A tyrosine stands out in this binding site, its aromatic ring set on a strand between greasy loop residues and a group of charged side chains. It belongs to the target, an orphan lipoprotein from Pseudoalteromonas, whose sequence here may cover just one domain.

Target sequence: MNHRQFILPIALLSLTACQQLPADVQNHVDTMSDCDKVLALTRGTQDDFAQLKGSEVSSPLMSAWQPKAHLIANSCQINQYNSGRVAYECTKSLSNEADATALFNNVEQQLNACLGSSWQHSQIKTHSLLYTSSAIDAKITLSQGTSLDRKTPWVISLEISQ

Starting minibinder, 79 residues: SPKEEFKQAKQEFVNVMLKLIEEFKEELPDLNKENVDEAIALLKEVLETESPKEYQILQIEIGALLKELEYEVDKSKQQ

Backbone model:
Amino acid sequence: MNHRQFILPIALLSLTACQQLPADVQNHVDTMSDCDKVLALTRGTQDDFAQLKGSEVSSPLMSAWQPKAHLIANSCQINQYNSGRVAYECTKSLSNEADATALFNNVEQQLNACLGSSWQHSQIKTHSLLYTSSAIDAKITLSQGTSLDRKTPWVISLEISQ
Amino acid sequence: SPKEEFKQAKQEFVNVMLKLIEEFKEELPDLNKENVDEAIALLKEVLETESPKEYQILQIEIGALLKELEYEVDKSKQQ
Repeated sequence: MNHRQFILPIALLSLTACQQLPADVQNHVDTMSDCDKVLALTRGTQDDFAQLKGSEVSSPLMSAWQPKAHLIANSCQINQYNSGRVAYECTKSLSNEADATALFNNVEQQLNACLGSSWQHSQIKTHSLLYTSSAIDAKITLSQGTSLDRKTPWVISLEISQ
Repeated sequence: SPKEEFKQAKQEFVNVMLKLIEEFKEELPDLNKENVDEAIALLKEVLETESPKEYQILQIEIGALLKELEYEVDKSKQQ
């Protein structure tokens, strides 16, 4: 008996974004390999992603930046919350469940292939994985769920933070 | 009607956000009370506003608070 979980799209965190990041956020030249991106992002948690922040995104309530590395195309943003917490967050909205499941599986495969032996993961609930490291204070959450967008109700969420 | 559709959209949003808050409280009973209370107060403002622009700003504010609550819950699950 699986409950659908609601995923907060990162578009709710910025007045310049809709249900997902604008396409031009993802048009930065990205020359890193997939594993180089994963490793750079996990290390980036330790300095608030300082080397990975691109152009600032306009937001009245928080600081946010386009990232220089994208694990999910057209979907990622670095956000600084009022608490001072900085997170790398990707949210991708899709029109059908099968495409969302395929994307979830693809990202999971990429994380498993690229993260080293100091990382472990577990399923914390249906369609939600938590990765943690014994070497650094960092975590990765990968989730599949839904949103209120009737055209693209299926959502994949990836968060990398401390 | 567009006015009734707006009212329904706001109610659906409020219902989903309240459900998320209750789920977070079930997982972490000592969840940040100030952020919970603020989110609930903003959800009441959502139901009262007639301005689509004000609604959009409230959604962003509520979304940021709920992301902080979600983080607190997720952090509590680390081994």

Every structure and outcome below is a computed prediction, untested at the bench.

The binder's first helix rests against target Phe6, Leu8 and Leu148. Its third helix runs past target Leu12, Leu15 and Leu61 to that tyrosine, Tyr81, and on to Arg85. Each variant is built on and compared with the template, the best design so far, which is initially the starting sequence.

## Positions 60, 68 and 78

Ile60→Phe and Glu68→Ile in the third helix, with Gln78→Glu in the tail, are predicted to impair binding severely. No reliable complex emerges. In the template, Ile60 nestles among target leucines, Glu68 bonds to target Ser83 and Arg85, and Gln78 touches target Thr132 and Lys139. Crowding by the ring or loss of the polar bonds could be responsible, but the swaps cannot be separated.

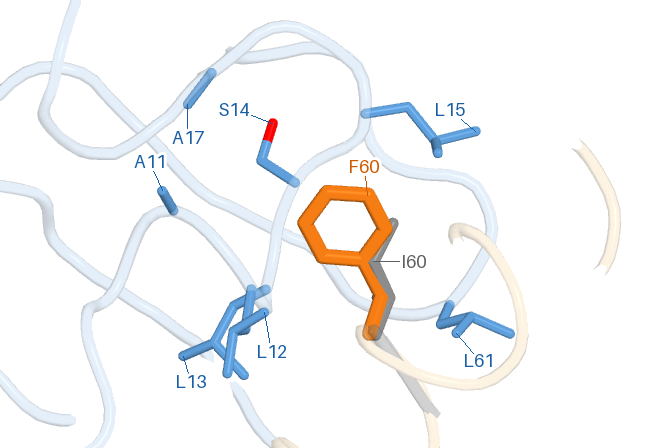
Ile60→Phe laid onto the template's pose near target Leu12, Leu13, Leu15 and Leu61, with the old side chain gray, the new one orange and target residues blue. Only one of the repeated predictions is pictured each time, with dashes for its possible hydrogen bonds; the text counts only contacts that most of the models share.

## Lysine at 61

With Glu61→Lys in the third helix, predicted binding is essentially unchanged. Both side chains lie against target Leu61, presumably through their hydrocarbon stems, so the charge at the tip seems to matter little. The template keeps Glu61.

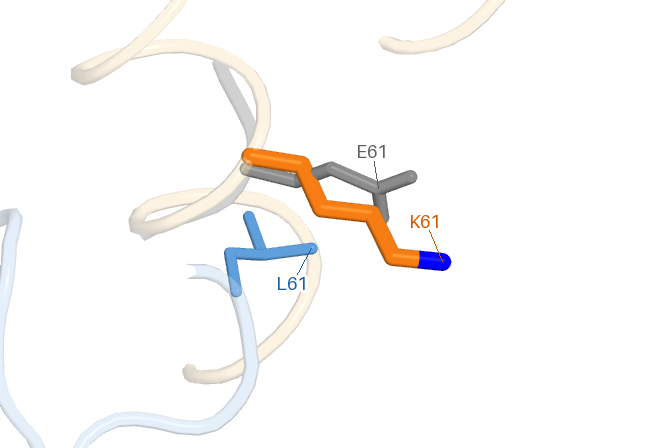
Glu61→Lys beside target Leu61.

## Arginine at 75

Lys75→Arg, late in the third helix, is predicted to impair binding greatly. Arginine preserves the salt bridge to target Asp137, yet contacts vanish elsewhere: binder Glu12 loses target Arg150, binder Gln59 loses target Leu12, and binder Gln78 loses target Lys139. The larger head group may disturb how the binder sits, though the local contact does not explain the drop.

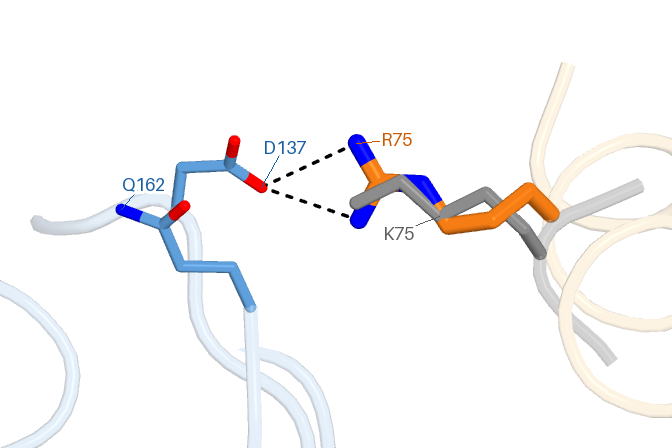
Lys75→Arg with target Asp137 and Gln162.

## Proline at 75

For Lys75→Pro, the prediction is heavily impaired binding. The model cannot place the binder with confidence. Proline has no charge to offer target Asp137 and lacks the backbone NH that a helix uses for hydrogen bonding, so it may also distort the helix end. Lys75 stays.

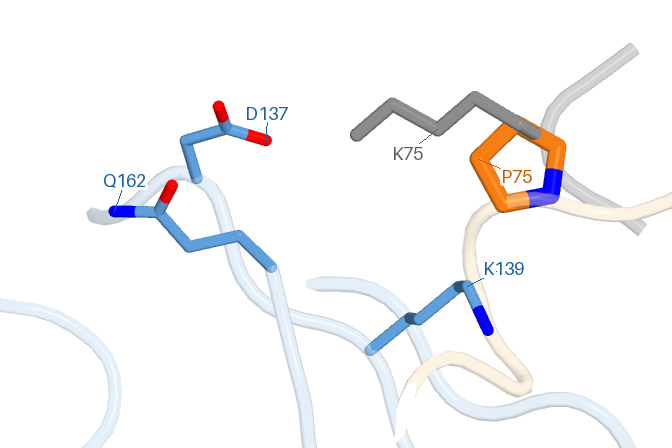
Lys75→Pro overlaid on the template's pose, with target Asp137, Lys139 and Gln162.

## Aspartate at 61

Glu61→Asp is predicted to improve binding. Where glutamate only leans on target Leu61, aspartate hydrogen-bonds to target Ser59 and the Leu61 backbone while fitting against Pro60 and Leu61. Since the long glutamate and lysine perform alike, the likely advantage is a short side chain that holds its carboxylate at the right distance from this loop.

The binder also shifts. Its Glu38 reaches target Leu61, its Ile60 trades target Leu13 and Leu61 for Ala11 and Met62, and its Gln59 leaves target Leu12. This variant becomes the template.

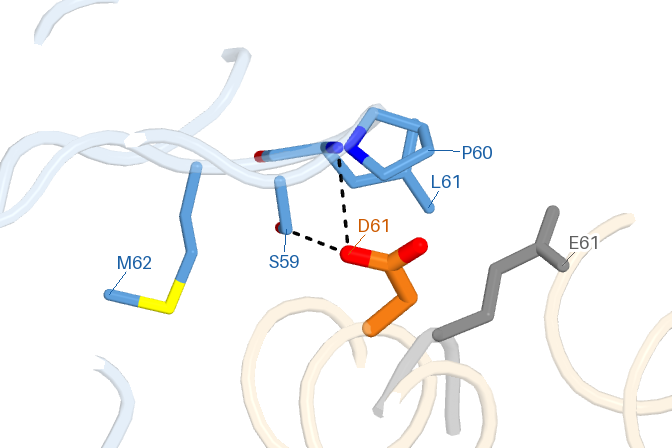
Glu61→Asp with target Ser59, Pro60, Leu61 and Met62.

## Aspartate at 68

The same shortening further along the third helix, Glu68→Asp, is predicted to impair binding. Aspartate still touches target Tyr81 and bonds to Ser83, and it adds hydrogen bonds to the target backbone at Asn82 and Ser83. However, the salt bridge to target Arg85 is gone. Glutamate's extra carbon appears necessary to reach the arginine, and the new bonds apparently do not compensate.

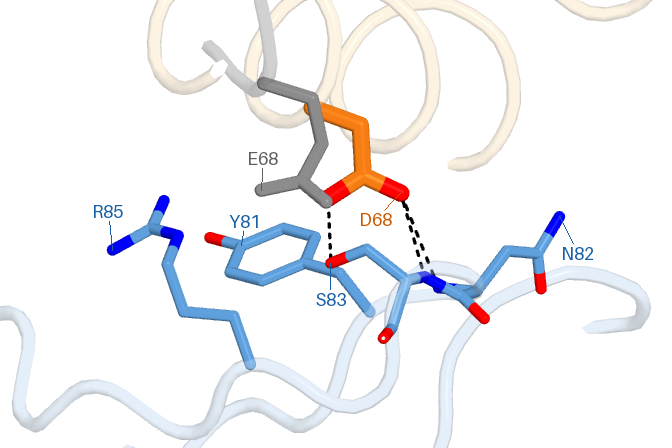
Glu68→Asp with target Tyr81, Asn82, Ser83 and Arg85.

## Positions 67, 71 and 78

Combining Lys67→Asp, Tyr71→Trp and Gln78→Asp is predicted to impair binding sharply. The binding pose becomes uncertain. In the template's third helix, Lys67 lies along target Ile10 and Tyr81 and pairs with Glu159, which an aspartate would tend to repel. Binder Tyr71 rests on target Arg85, while Gln78 only grazes target Lys139. The charge reversal is a plausible cause, but it is not tested alone.

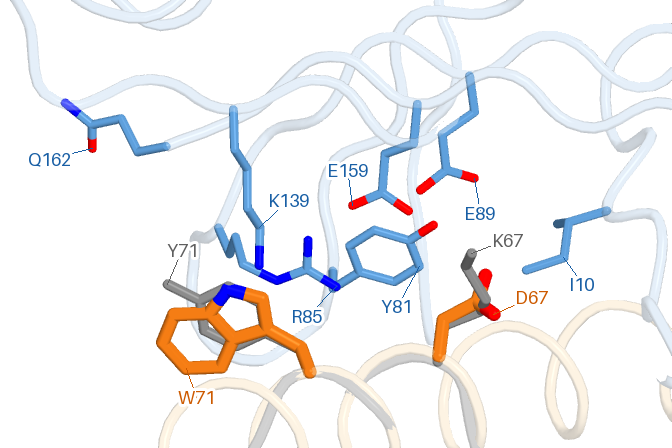
Lys67→Asp and Tyr71→Trp placed on the template's pose, with target Ile10, Tyr81, Arg85 and Glu159 among the residues drawn.

## Phenylalanine at 65

A large impairment of binding is predicted for Leu65→Phe, in the third helix. The template's leucine makes a hydrophobic contact with target Leu61, whereas the variant has no dependable docked arrangement. Phenylalanine is greasy too, so its bulk and rigid shape are the likelier problem.

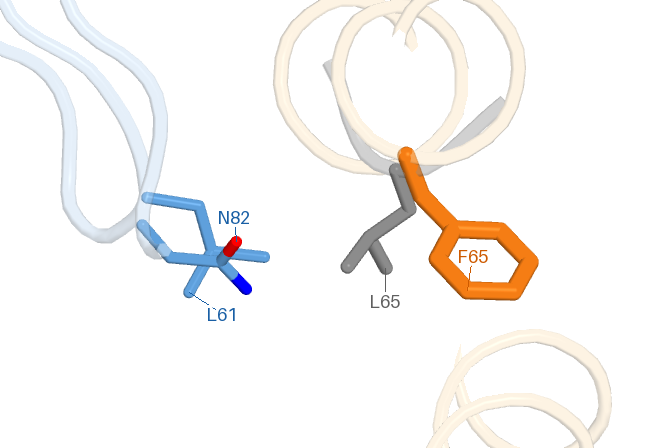
Leu65→Phe superimposed on the template's pose, beside target Leu61 and Asn82.

## Positions 42, 45 and 64

Leu42→Lys and Glu45→Lys in the second helix, together with Ala64→Phe in the third, are predicted to impair binding substantially. Leu42 hardly reaches target Leu61, and neither Glu45 nor the new lysines engage the target steadily. Ala64 fits against target Met62 and Tyr81, and phenylalanine extends this to Ile10, Leu13 and Asn79.

Elsewhere, binder Ile60 regains target Leu13 and binder Glu68 adds bonds to the target backbone, but binder Glu12, Glu38 and Gln56 lose target Arg150, Leu61 and Leu15, respectively. The ring may wedge the partners apart, or the lysines may unsettle the binder's fold.

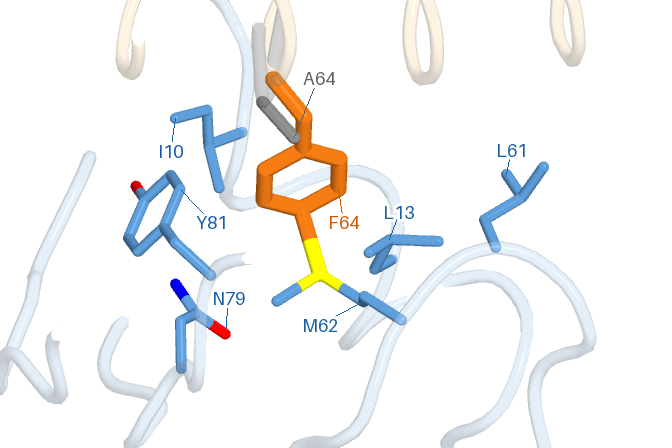
Ala64→Phe among target Ile10, Leu13, Leu61, Met62, Asn79 and Tyr81.

## Valine at 57

Ile57→Val makes no appreciable difference to predicted binding. Either residue at this third-helix position merely brushes target Leu15 and Pro60, so removing a carbon probably costs little. The template retains Ile57.

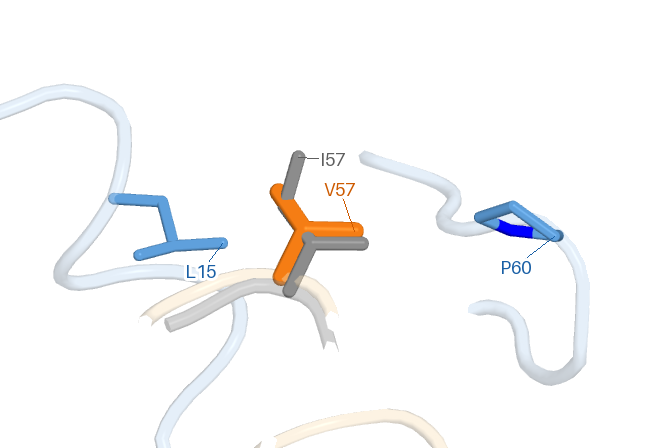
Ile57→Val near target Leu15 and Pro60.

## Leucine at 68

On its own, Glu68→Leu is predicted to impair binding drastically. No convincing complex forms in the model. Leucine could in principle cover target Tyr81, but it can neither hydrogen-bond to Ser83 nor pair with Arg85. Together with the milder loss for aspartate, this suggests that both the carboxylate and its reach matter.

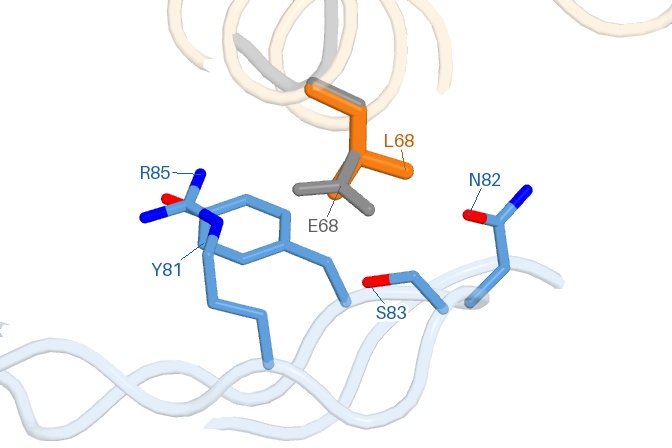
Glu68→Leu laid over the template's pose, with target Tyr81, Asn82, Ser83 and Arg85.

## Positions 53, 65 and 71

The third-helix swaps Lys53→Glu, Leu65→Phe and Tyr71→Leu are together predicted to impair binding severely. The binder's placement is unreliable. Lys53 has no lasting target contact to lose, while Tyr71→Leu removes the ring lying on target Arg85. Because Leu65→Phe, beside target Leu61, is already very damaging alone, little can be learned about the other swaps.

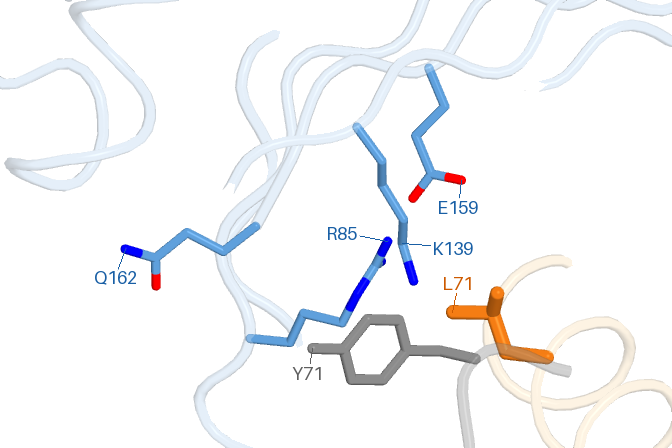
Tyr71→Leu with target Arg85, Lys139, Glu159 and Gln162.

## Positions 53, 68 and 74

With Lys53→Arg, Glu68→Ala and Asp74→Glu, all in the third helix, binding is predicted to be greatly impaired. The model settles on no trustworthy pose. Of the original residues, only Glu68 holds the target steadily, and alanine cannot reproduce its bonds to target Ser83 and Arg85. That makes it the leading suspect, although the other swaps may contribute.

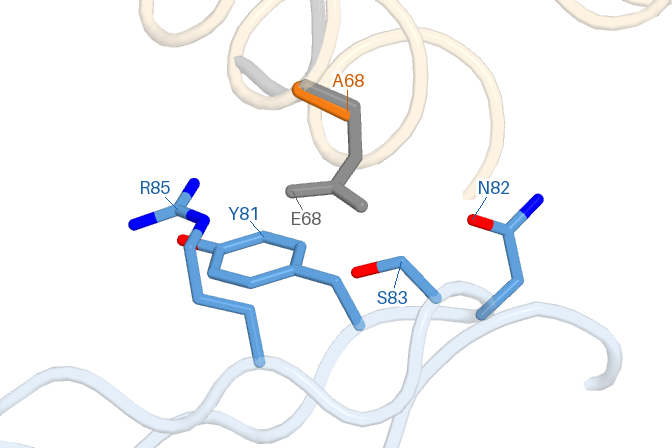
Glu68→Ala mapped onto the template's pose, near target Tyr81, Asn82, Ser83 and Arg85.

## Methionine at 20

Leu20→Met, in the first helix, leaves predicted binding about where it was. Methionine covers target Phe6 as leucine does, suggesting that either flexible or branched hydrophobic side chains can serve. Binder Glu68 gains a hydrogen bond to the target's Ser83 backbone without evident benefit, and the swap is not kept.

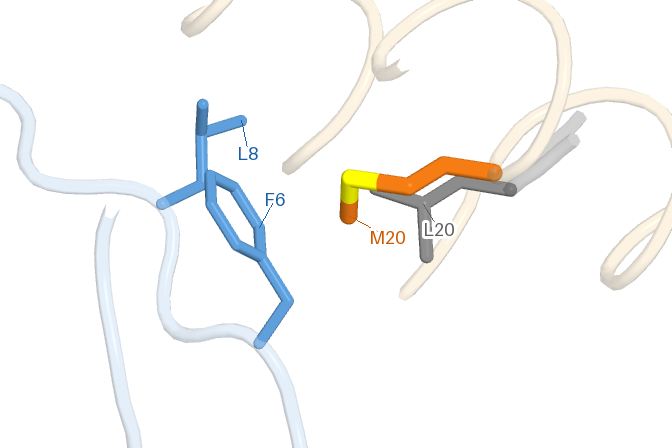
Leu20→Met beside target Phe6 and Leu8.

## Positions 38, 65 and 68

Glu38→Lys in the second helix, plus Leu65→Val and Glu68→Ser in the third, is predicted to impair binding by a wide margin. The docking is again uncertain. Binder Glu38 and Leu65 both touch target Leu61 in the template, and valine may be too short to do so. Serine offers a hydroxyl but no charge for target Arg85. Any of these changes could play a part.

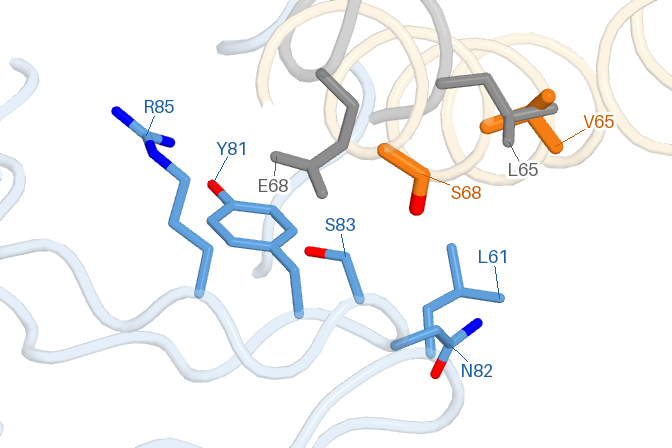
Glu68→Ser and Leu65→Val with target Leu61, Tyr81, Asn82, Ser83 and Arg85.

## Positions 33, 38 and 63

Lys33→Gln and Glu38→Gln in the second helix, with Gly63→Gln in the third, are predicted to improve binding. Position 33 has no steady partner before or after, and Gln38 maintains the contact with target Leu61. Gly63 scarcely meets target Leu8 and Ile10, whereas Gln63 lies against Pro9 and Ile10.

Filling that gap, with a residue that also favors a helix more than glycine does, is an attractive explanation, but no variant isolates it. All three swaps enter the template.

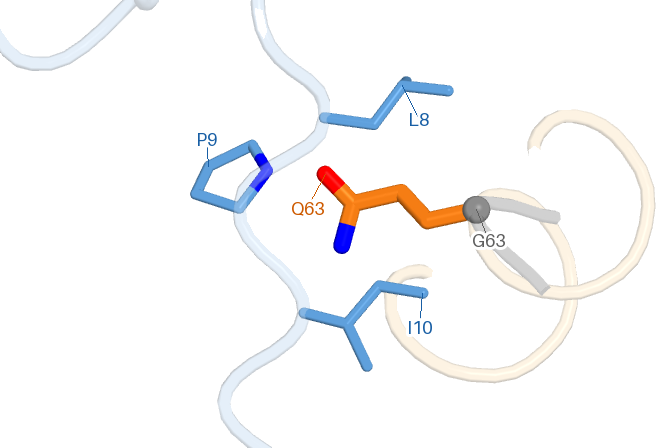
Gly63→Gln against target Leu8, Pro9 and Ile10.

## Positions 13, 67 and 68

Heavily impaired binding is predicted when Phe13→Ile, Lys67→Arg and Glu68→Lys are combined. No credible pose results. In the template, first-helix Phe13 covers target Leu148, and Lys67 runs along target Leu8, Ile10 and Tyr81 to pair with Glu89 and Glu159. Arginine keeps that charge but changes the shape. Lysine at 68 would face target Arg85 with a like charge, a probable though unproven cause.

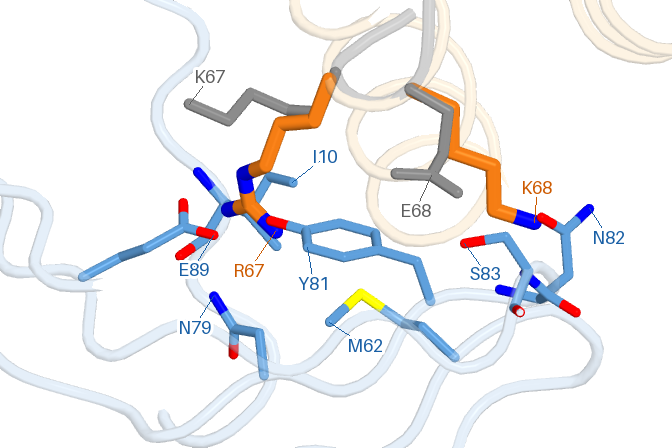
Lys67→Arg and Glu68→Lys set on the template's pose, with target Ile10, Tyr81, Ser83 and Glu89 among the residues drawn.

## Arginine at 77

Lys77→Arg, at the end of the third helix, is predicted to have no real effect on binding. Neither residue makes a persistent target contact, which fits the neutral result. The template keeps Lys77.

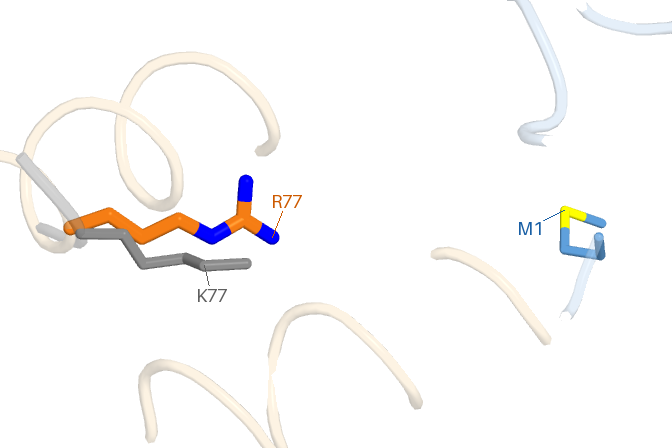
Lys77→Arg with target Met1.

## The resulting design

The best design overall carries Lys33→Gln, Glu38→Gln, Glu61→Asp and Gly63→Gln. It is predicted to bind far better than the starting design, and its interface is modelled with confidence.

Final sequence: SPKEEFKQAKQEFVNVMLKLIEEFKEELPDLNQENVDQAIALLKEVLETESPKEYQILQIDIQALLKELEYEVDKSKQQ

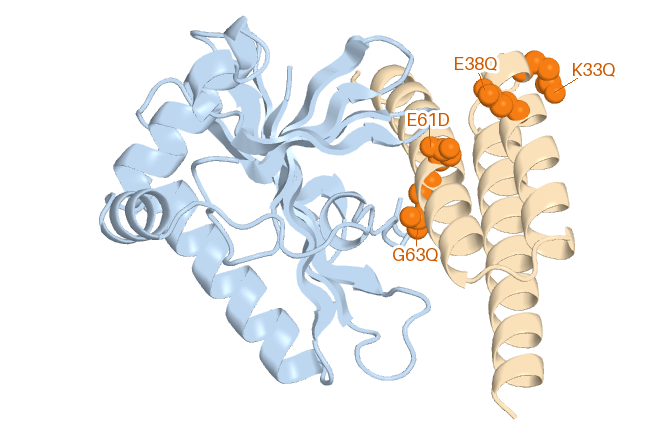
The whole final complex, with the target pale blue, the binder pale orange and the side chains that differ from the start as orange spheres.

## What the target wants

The predictions favor a third helix with closely fitted side chains. Binder position 61 does best with a short aspartate that bonds to target Ser59 and the Leu61 backbone. Position 68 needs the longer glutamate, which lies on target Tyr81 and reaches both Ser83 and Arg85. Lys67 complements target Glu89 and Glu159, and Tyr71 covers target Arg85, though neither is varied alone.

Nonpolar contacts supply much of the rest. Binder Ile60 meets target Ile10, Ala11, Leu12 and Met62, a small Ala64 fits by target Tyr81, and Leu65 rests on target Leu61. Glutamines at 38 and 63 add cover for the target's loops. On the first helix, hydrophobic Phe13, Val16, Met17 and Leu20 shield target Phe6, Leu8 and Leu148. Conservative swaps are tolerated at binder positions 20, 57 and 77.

The predictions argue against shortening or neutralizing binder Glu68, placing phenylalanine at 65, or putting arginine or proline at 75. With less certainty, they also discourage aromatic bulk at 60 and 64 and charge reversal at 67 or 68.